Researcher: The target is the arsenic resistance N-acetyltransferase ArsN2 from Sporomusaceae: MHPASPDDLSDIKSLLTGNGLPTDGIAEHLSNFLTADKNGVVGIIGLELSERDALLRSLAVSGDWRKRGLGSTLITQALEMARQMGAITAYLLTNTAEQFVTRWGFTPIDRNEIPANLLKNSALAASCPTSSTCMQKNL

The starting minibinder is: SEREGRKTRILMLFVMIQMELNGPGNPDAPAYYRAMKAIVDKASNEELKAIERLFRRIYSELQQ

A model of the two together, with the target as the first chain:
């Protein structure tokens, strides 16, 4: 896994589109994405930090790599990176992964419980449908 | 900005390198991160370019 670079942009957009996720604003926030590679980008997760709070978003895995542990690897690594960067709480916005992430101790919360400073400058949050499930985990 | 994006990539690479060398759960890792962030926040743009190139090479070698 590595941080996304401009060379990854086309593959990242294809992966997000194939998972029904928006691609608007991705280029401006590439540095907030971690990618898993095989022949091209096969997995992605977004990570943003504000003070002691982390936001995880846009977990996507290529269909050929689903159910092979890649999603688990991405979220486990993102959570450990967040902890090492000083986060004590992780938040997640998802429409599609809520059952999956409960295995890492995420529980549902109201959207208003997410710190406002995580949301105000986040391309990840700006692309989120109003009905997305909001989740929290202590790190 | 281009500078802030580069700083973020360097810090993520640093954490990934540390995790490859020492594994997850290292109790000293947050202190290593804070020290690196202090260096990165004060570095010139040219120094940041050199650091990013170095960390990408180191990380690539660790994954071989």
């Amino acid at each position: 896994m590595h941080p996304a670079s401009p060379d990854d942009l086309s593959d990242i957009k294809s992966l997000l589109t194939g998972n029904g996720l928006p691609t608007d604003g991705i280029a401006e926030h590439l540095s907030n994405f971690l990618t898993a590679d095989k022949n091209g980008v096969v997995g992605i997760i977004g990570l943003e930090l504000s003070e002691r709070d982390a936001l995880l978003r846009s977990l996507a895995v290529s269909g050929d790599w689903r159910k092979r542990g890649l999603g688990s690897t991405l979220i486990t690594q993102a959570l450990e990176m967040a902890r090492q960067m000083g986060a004590i709480t992780a938040y997640l916005l998802t429409n599609t992964a809520e059952q999956f992430v409960t295995r890492w101790g995420f529980t549902p919360i109201d959207r208003n419980e997410i710190p406002a400073n995580l949301l105000k400058n986040s391309a990840l949050a700006a692309s989120c449908p109003t009905s997305s499930t909001c989740m929290q985990k202590n790190l | 900005s281009e500078r802030e994006g580069r700083k973020t990539r360097i810090l993520m690479l640093f954490v990934m390198i540390q995790m490859e060398l020492n594994g997850p759960g290292n109790p000293d890792a947050p202190a290593y991160y804070r020290a690196m962030k202090a260096i990165v926040d004060k570095a010139s743009n040219e120094e940041l370019k050199a650091i990013e190139r170095l960390f990408r090479r180191i990380y690539s070698e660790l994954q071989q």

Where do they meet?

Modeller: Binder helix 1 lies across the target's N-terminal loop, strand residues L34 and L47, and the helix running through Q77 to M85. The binder's following loop and helix 2 also meet that helix, while helix 3 reaches the target's N-terminus. All structures here are modelled, so every binding effect is a prediction. Each design is compared with the parent sequence, the best so far.

Researcher: Assess whether G5->D/G25->A damages binding to the target.

Modeller: It does; predicted binding suffers badly, with no reliable pose. Binder G5 only grazes target S31, but the backbone of loop residue G25 hydrogen-bonds to target E80. That loop may need glycine's flexibility, though either change could be responsible.

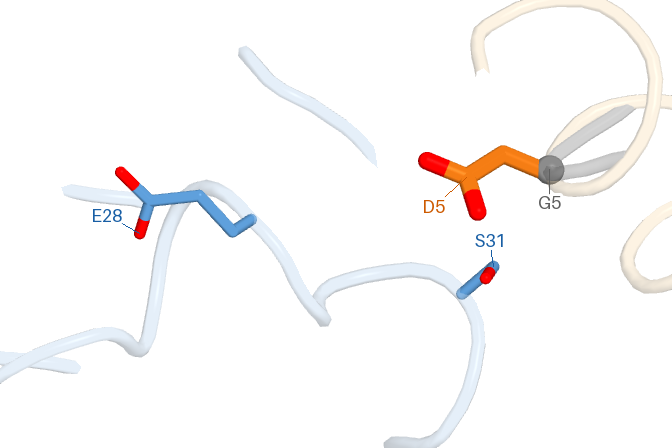
G5->D, laid onto the parent's pose near target E28 and S31, with the old side chain gray, the new one orange and target residues blue. Throughout, dashed lines are the polar contacts of just the one model drawn; a bond that most other predictions lack is treated as absent in the text.

Researcher: Is the N26->R/Y33->L variant a weaker or stronger partner?

Modeller: Much weaker, the prediction suggests, and its placement is uncertain. Binder N26 has no steady contact in the parent, while Y33 rests against target M85. Leucine may cover that methionine less well, but the changes aren't separated.

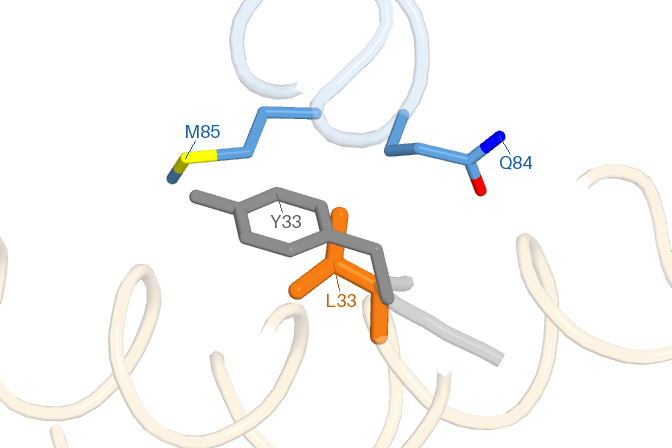
Y33->L beside target Q84 and M85.

Researcher: Does M19->Q/P24->M/G25->A/Y33->R bind less or more avidly than the parent sequence?

Modeller: Less avidly, as modelled. Binder M19 lies along target Q77, E80 and Q84, whereas the more polar glutamine only brushes the last two. M24 still meets target E80, but A25 loses the backbone hydrogen bond. R33 leaves target M85 to hydrogen-bond with Q84, which apparently doesn't compensate.

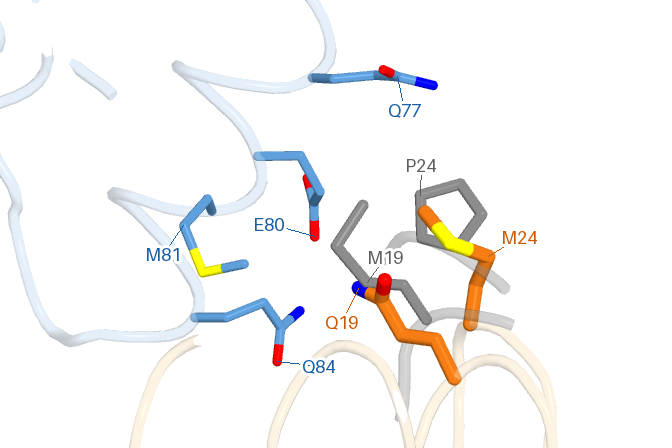
M19->Q and P24->M with target Q77, E80, M81 and Q84.

Researcher: Assess whether R56->W damages binding.

Modeller: It doesn't; predicted binding improves greatly. The helix 3 arginine hardly reaches target P3 and S5, while tryptophan settles against target H2 and P3, and binder M12 gains contact with P3 too. An uncharged aromatic face plausibly suits those rings better. This becomes the parent sequence.

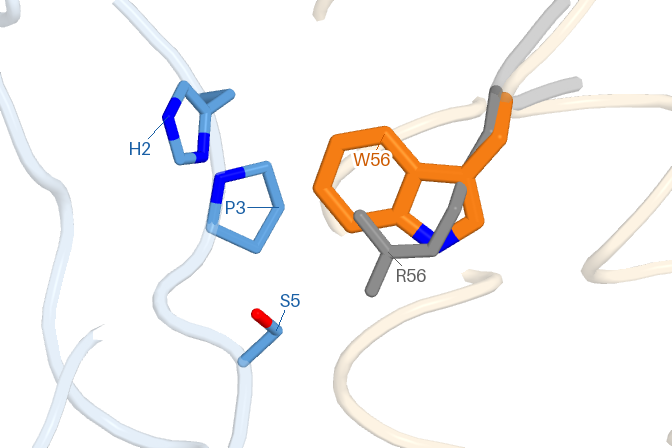
R56->W near target H2, P3 and S5.

Researcher: Is A29->H/W56->H a weaker or stronger partner?

Modeller: Weaker, by prediction. In helix 2, H29 adds a hydrogen bond to target Q84, but binder Q18 loses its own. The smaller, more polar H56 lets go of target H2 and P3. Either change could explain the drop.

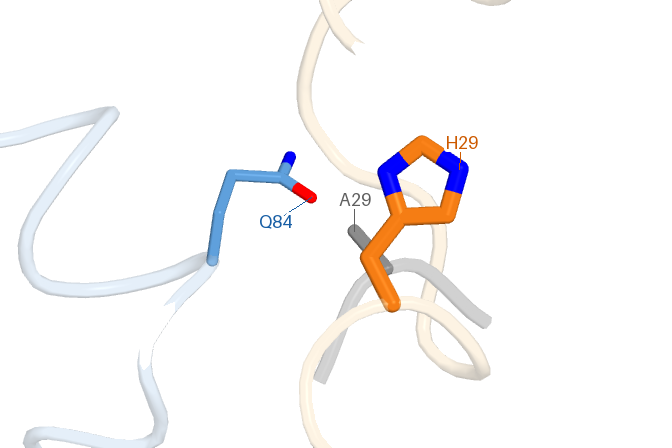
A29->H beside target Q84.

Researcher: Does R9->V bind less or more avidly?

Modeller: About equally, in the prediction. Valine keeps this helix 1 position against target S31 and adds P3, so arginine's charge seems dispensable here. The parent keeps R9.

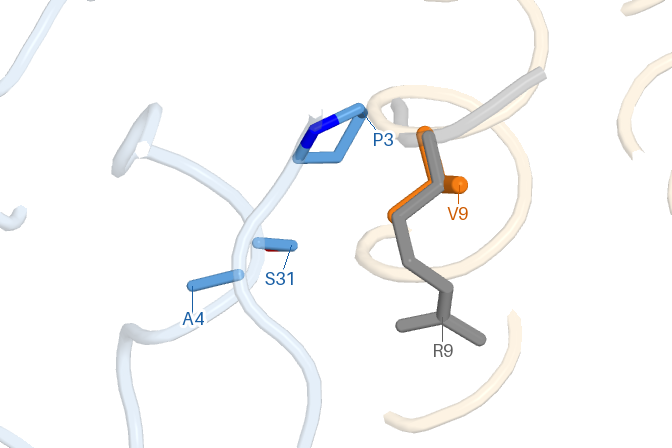
R9->V with target P3, A4 and S31.

Researcher: Assess whether V15->L/Q18->L/M19->H/Y33->I damages binding.

Modeller: It does; predicted binding falls steeply, and no dependable pose emerges. In the parent, these side chains together cover target E80, M81, Q84 and M85. Reshaping them all may spoil the fit to that helix, and leucine cannot make Q18's hydrogen bond.

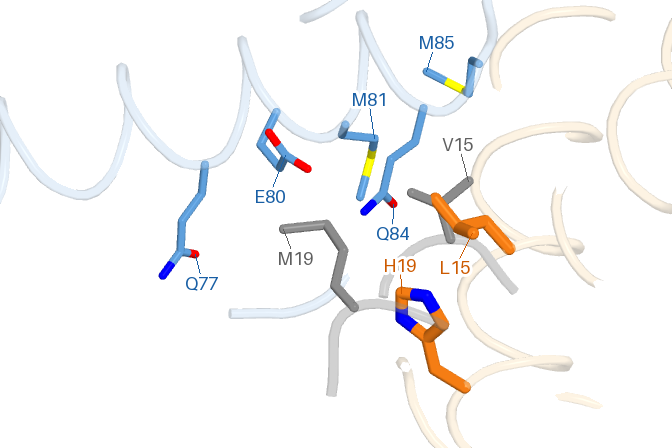
V15->L and M19->H with target Q77, E80, M81, Q84 and M85.

Researcher: Is T8->V/R9->K/P24->T/Y33->K a weaker or stronger partner?

Modeller: Far weaker, computationally, without a trustworthy pose. In the parent, T8 and R9 meet target S31, P24 meets target E80, and Y33 meets target M85. Losing proline's rigidity or putting charge beside methionine could hurt, but neither is isolated.

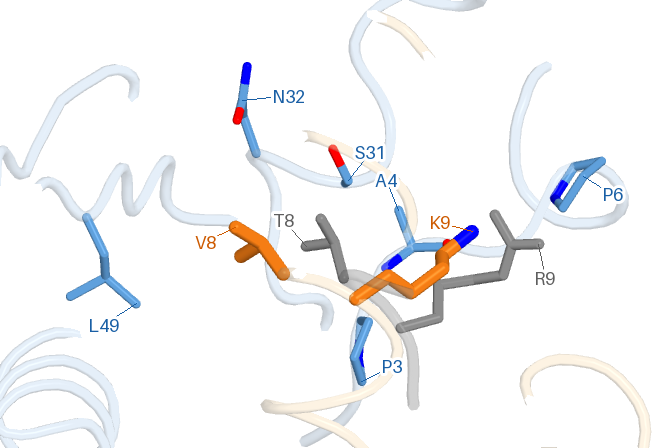
T8->V and R9->K near target P3, S31 and N32.

Researcher: Does M12->Y/M19->W/P30->Q/Y33->L bind less or more avidly?

Modeller: Far less avidly, as predicted. Binder Y12 trades target N32 and L47 for L34, L49 and M85. W19 adds target M81, Q30 hydrogen-bonds to target Q84, and L33 stays against target M85. However, binder Q18 loses its hydrogen bond, and P24 and G25 release target E80. The added bulk may push the loop away.

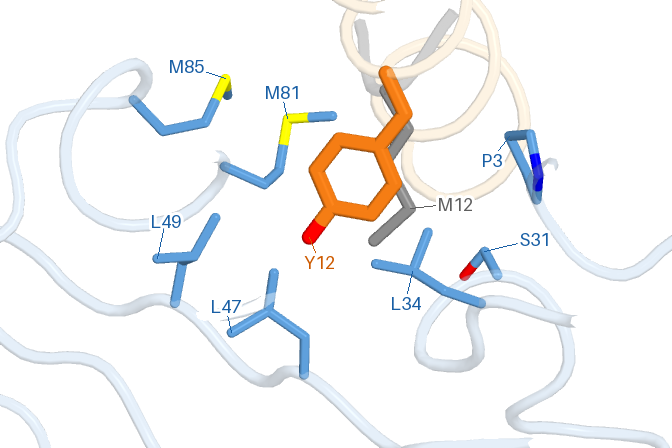
M12->Y among target P3, L34, L47, L49, M81 and M85.

Researcher: Assess whether A29->K damages binding.

Modeller: It does; modelled binding suffers. Lysine touches target Q84 as alanine does, but binder Q18's hydrogen bond to Q84 disappears, as it does in the design with H29. Longer side chains may crowd this spot.

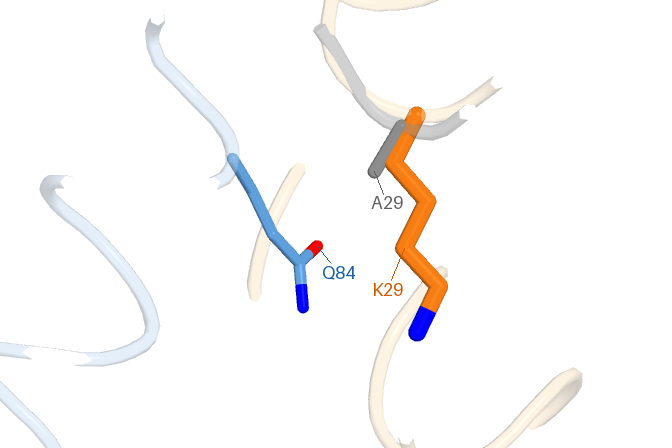
A29->K beside target Q84.

Researcher: Is V15->I a weaker or stronger partner?

Modeller: Neither, the prediction suggests. Isoleucine, also branched and hydrophobic, meets the same target M81, Q84 and M85. Neighbouring contacts shift, but the extra carbon brings no clear benefit, so V15 stays.

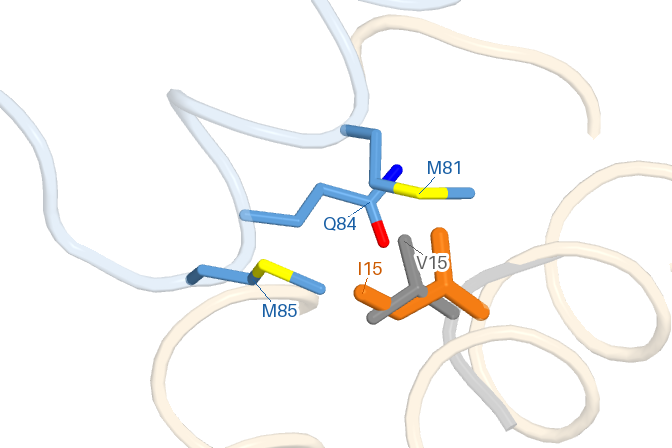
V15->I against target M81, Q84 and M85.

Researcher: Does L13->F/P30->G bind less or more avidly?

Modeller: Much less avidly, as computed. F13 touches target P3 just as leucine does, but binder W56 loses that contact, and G30 nearly loses proline's contact with target Q84. Crowding around target P3 and a looser helix 2 are both plausible causes.

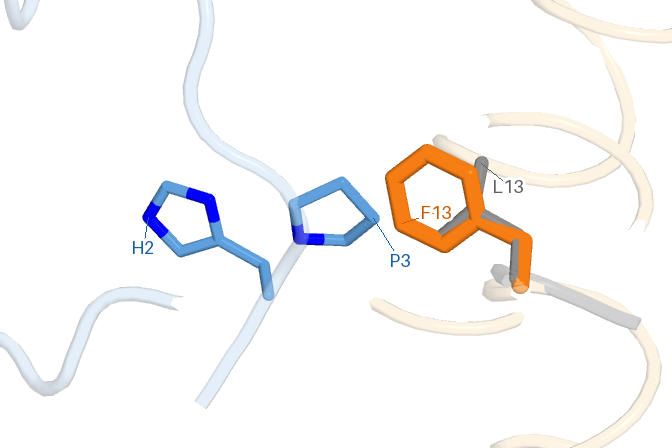
L13->F near target H2 and P3.

Researcher: Assess whether M16->L/Q63->R damages binding.

Modeller: It doesn't; predicted binding improves. Binder L16 keeps methionine's contacts with target M1, P3 and M81 but drops H2 and L34. Near the binder's end, R63 grazes target M1, where glutamine has no steady contact. The contacts don't explain the gain, though leucine's lower flexibility might help. Both changes enter the parent sequence.

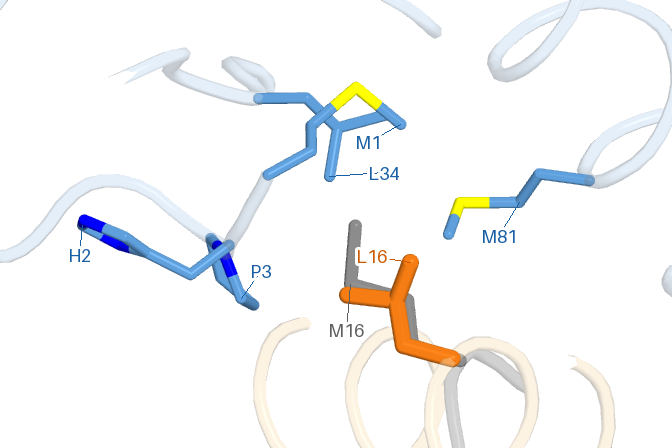
M16->L with target M1, H2, P3, L34 and M81.

Researcher: Is L16->F/Y33->N a weaker or stronger partner?

Modeller: Apparently neither, by prediction. F16 regains target H2 and L34, and N33 keeps tyrosine's contacts with target Q84 and M85, while binder V15 loses M85. Position 33 can evidently do without a ring, at least in this pairing. The parent is unchanged.

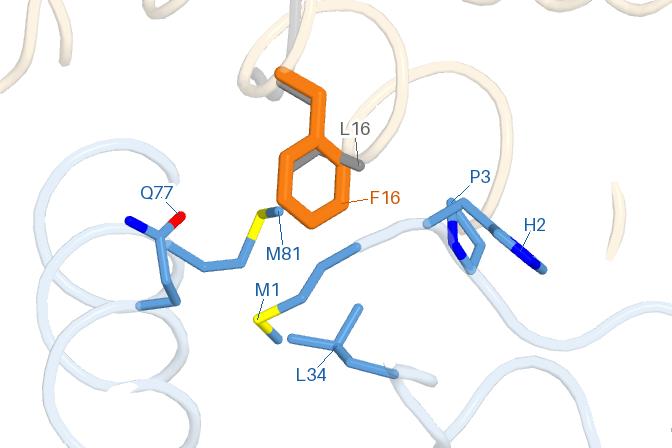
L16->F with target M1, H2, P3, L34 and M81.

Researcher: Does M12->F bind less or more avidly?

Modeller: About equally, as modelled. Phenylalanine keeps target P3, N32, L34 and M81 and adds L47 and M85, a largely hydrophobic patch. Binder V15 loses target M85 and Y33 loses target Q84, perhaps offsetting that. The parent keeps M12.

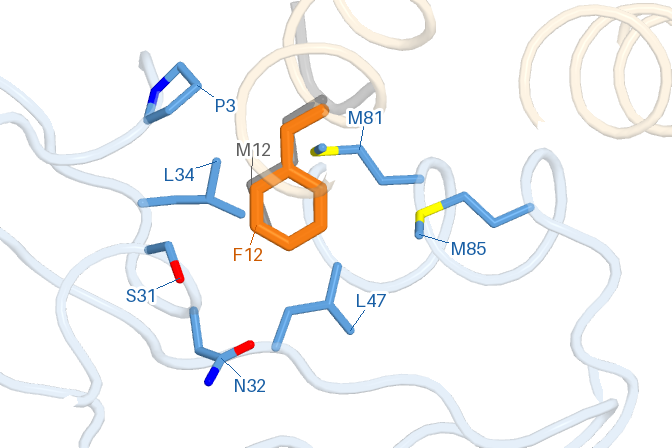
M12->F among target P3, N32, L34, L47, M81 and M85.

Researcher: Assess whether T8->V/V15->T/L16->G/Y33->F damages binding.

Modeller: It does; predicted binding suffers severely. V8 still meets target S31, but T15 and F33 both lose target Q84, with F33 reaching L49 instead. G16 gives up target M1 and P3 and scarcely reaches M81. Glycine probably leaves a gap and destabilizes helix 1, though it isn't tested alone.

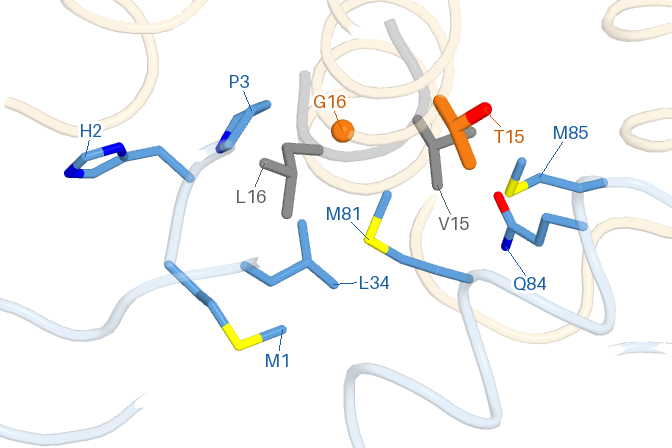
V15->T and L16->G with target M1, P3, M81, Q84 and M85.

Researcher: Is M12->F/Q18->N/E20->K/R63->Q a weaker or stronger partner?

Modeller: Stronger, the prediction suggests. F12 again adds target L47 and M85, and binder M19 gains target M81. The shorter N18 loses the hydrogen bond to target Q84, so that bond isn't essential. Position 20 has no steady contact before or after, and position 63 still just brushes target M1. Since M12->F alone is neutral, the gain seems to involve the other changes, although their contacts don't show how. All four are carried forward.

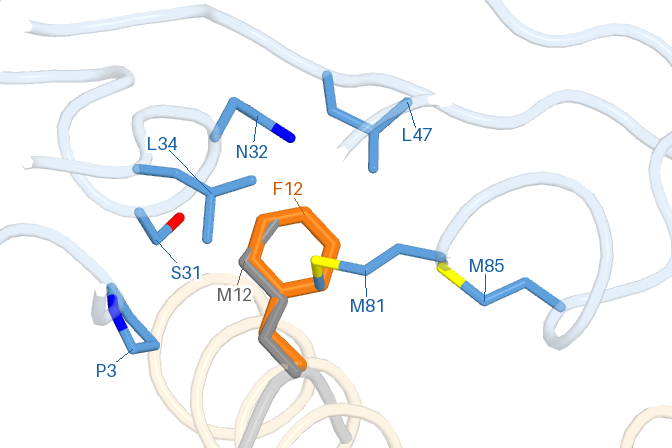
M12->F with target P3, N32, L34, L47, M81 and M85.

Researcher: Does W56->M bind less or more avidly?

Modeller: About equally, as computed, even though methionine loses target H2 and P3 and binder F12 also loses P3. The contacts don't explain this tolerance. Perhaps the earlier gain owes something to removing arginine, or this parent depends less on that corner. W56 stays.

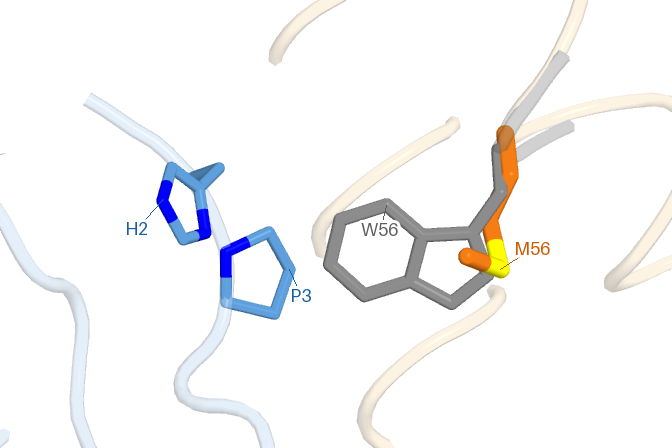
W56->M near target H2 and P3.

Researcher: Assess whether Q63->R damages binding.

Modeller: It doesn't; predicted binding is stable. Glutamine grazes target M1, while arginine lies against target H2 to no clear advantage. That hints that leucine drives the earlier M16->L/Q63->R gain, though the parent differs. Q63 stays.

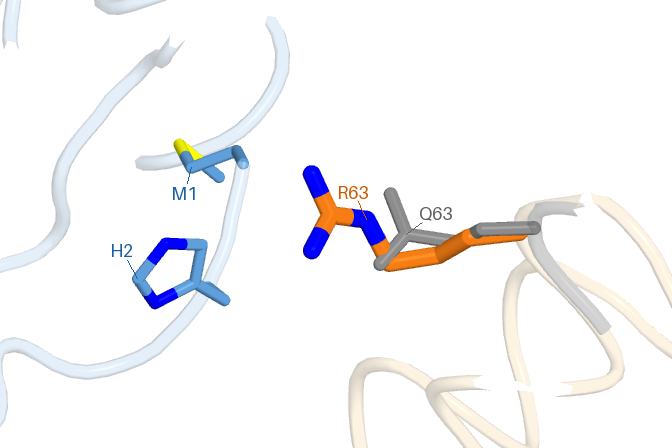
Q63->R near target M1 and H2.

Researcher: Which design is best overall?

Modeller: The one carrying M12->F/M16->L/Q18->N/E20->K/R56->W, which has a confidently modelled interface and far better predicted binding than the start: SEREGRKTRILFLFVLINMKLNGPGNPDAPAYYRAMKAIVDKASNEELKAIERLFWRIYSELQQ

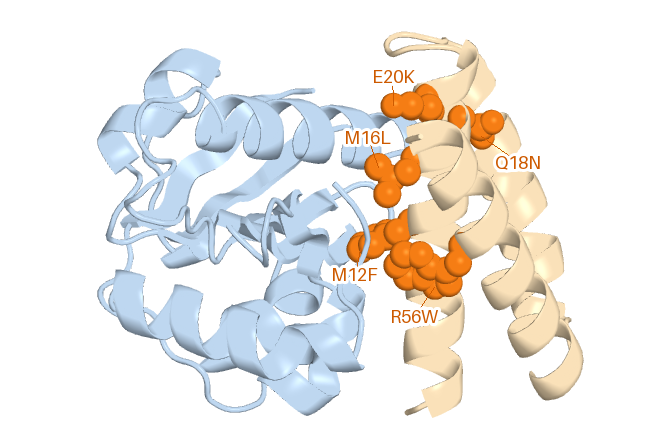
The final complex, with the target pale blue, the binder pale orange and side chains that differ from the start as orange spheres.

Researcher: What does this target want from a binder?

Modeller: The predictions favor a hydrophobic helix face over target P3, L34, L47, M81 and M85. That means phenylalanine or methionine at binder position 12, valine or isoleucine at 15, and leucine or a similarly substantial hydrophobe at 16. The best design also keeps L13 against target P3 and M19 along the target helix.

At the edges, they favor tryptophan over arginine at binder position 56, with methionine tolerated in the final design, where Y59 hydrogen-bonds to the backbone of target M1. They favor a small residue at 29 and an intact P24, G25 and N26 loop, whose backbone hydrogen-bonds to target E80 and R83. Binder positions 9 and 63 appear more permissive.

Avoid lysine at binder position 29, and be wary of glycine at 16 or 30, alanine at 25, and replacing M19, although those appear only alongside other changes. Extra contacts alone are a poor guide: every design that adds a hydrogen bond to target Q84 is predicted to bind worse overall.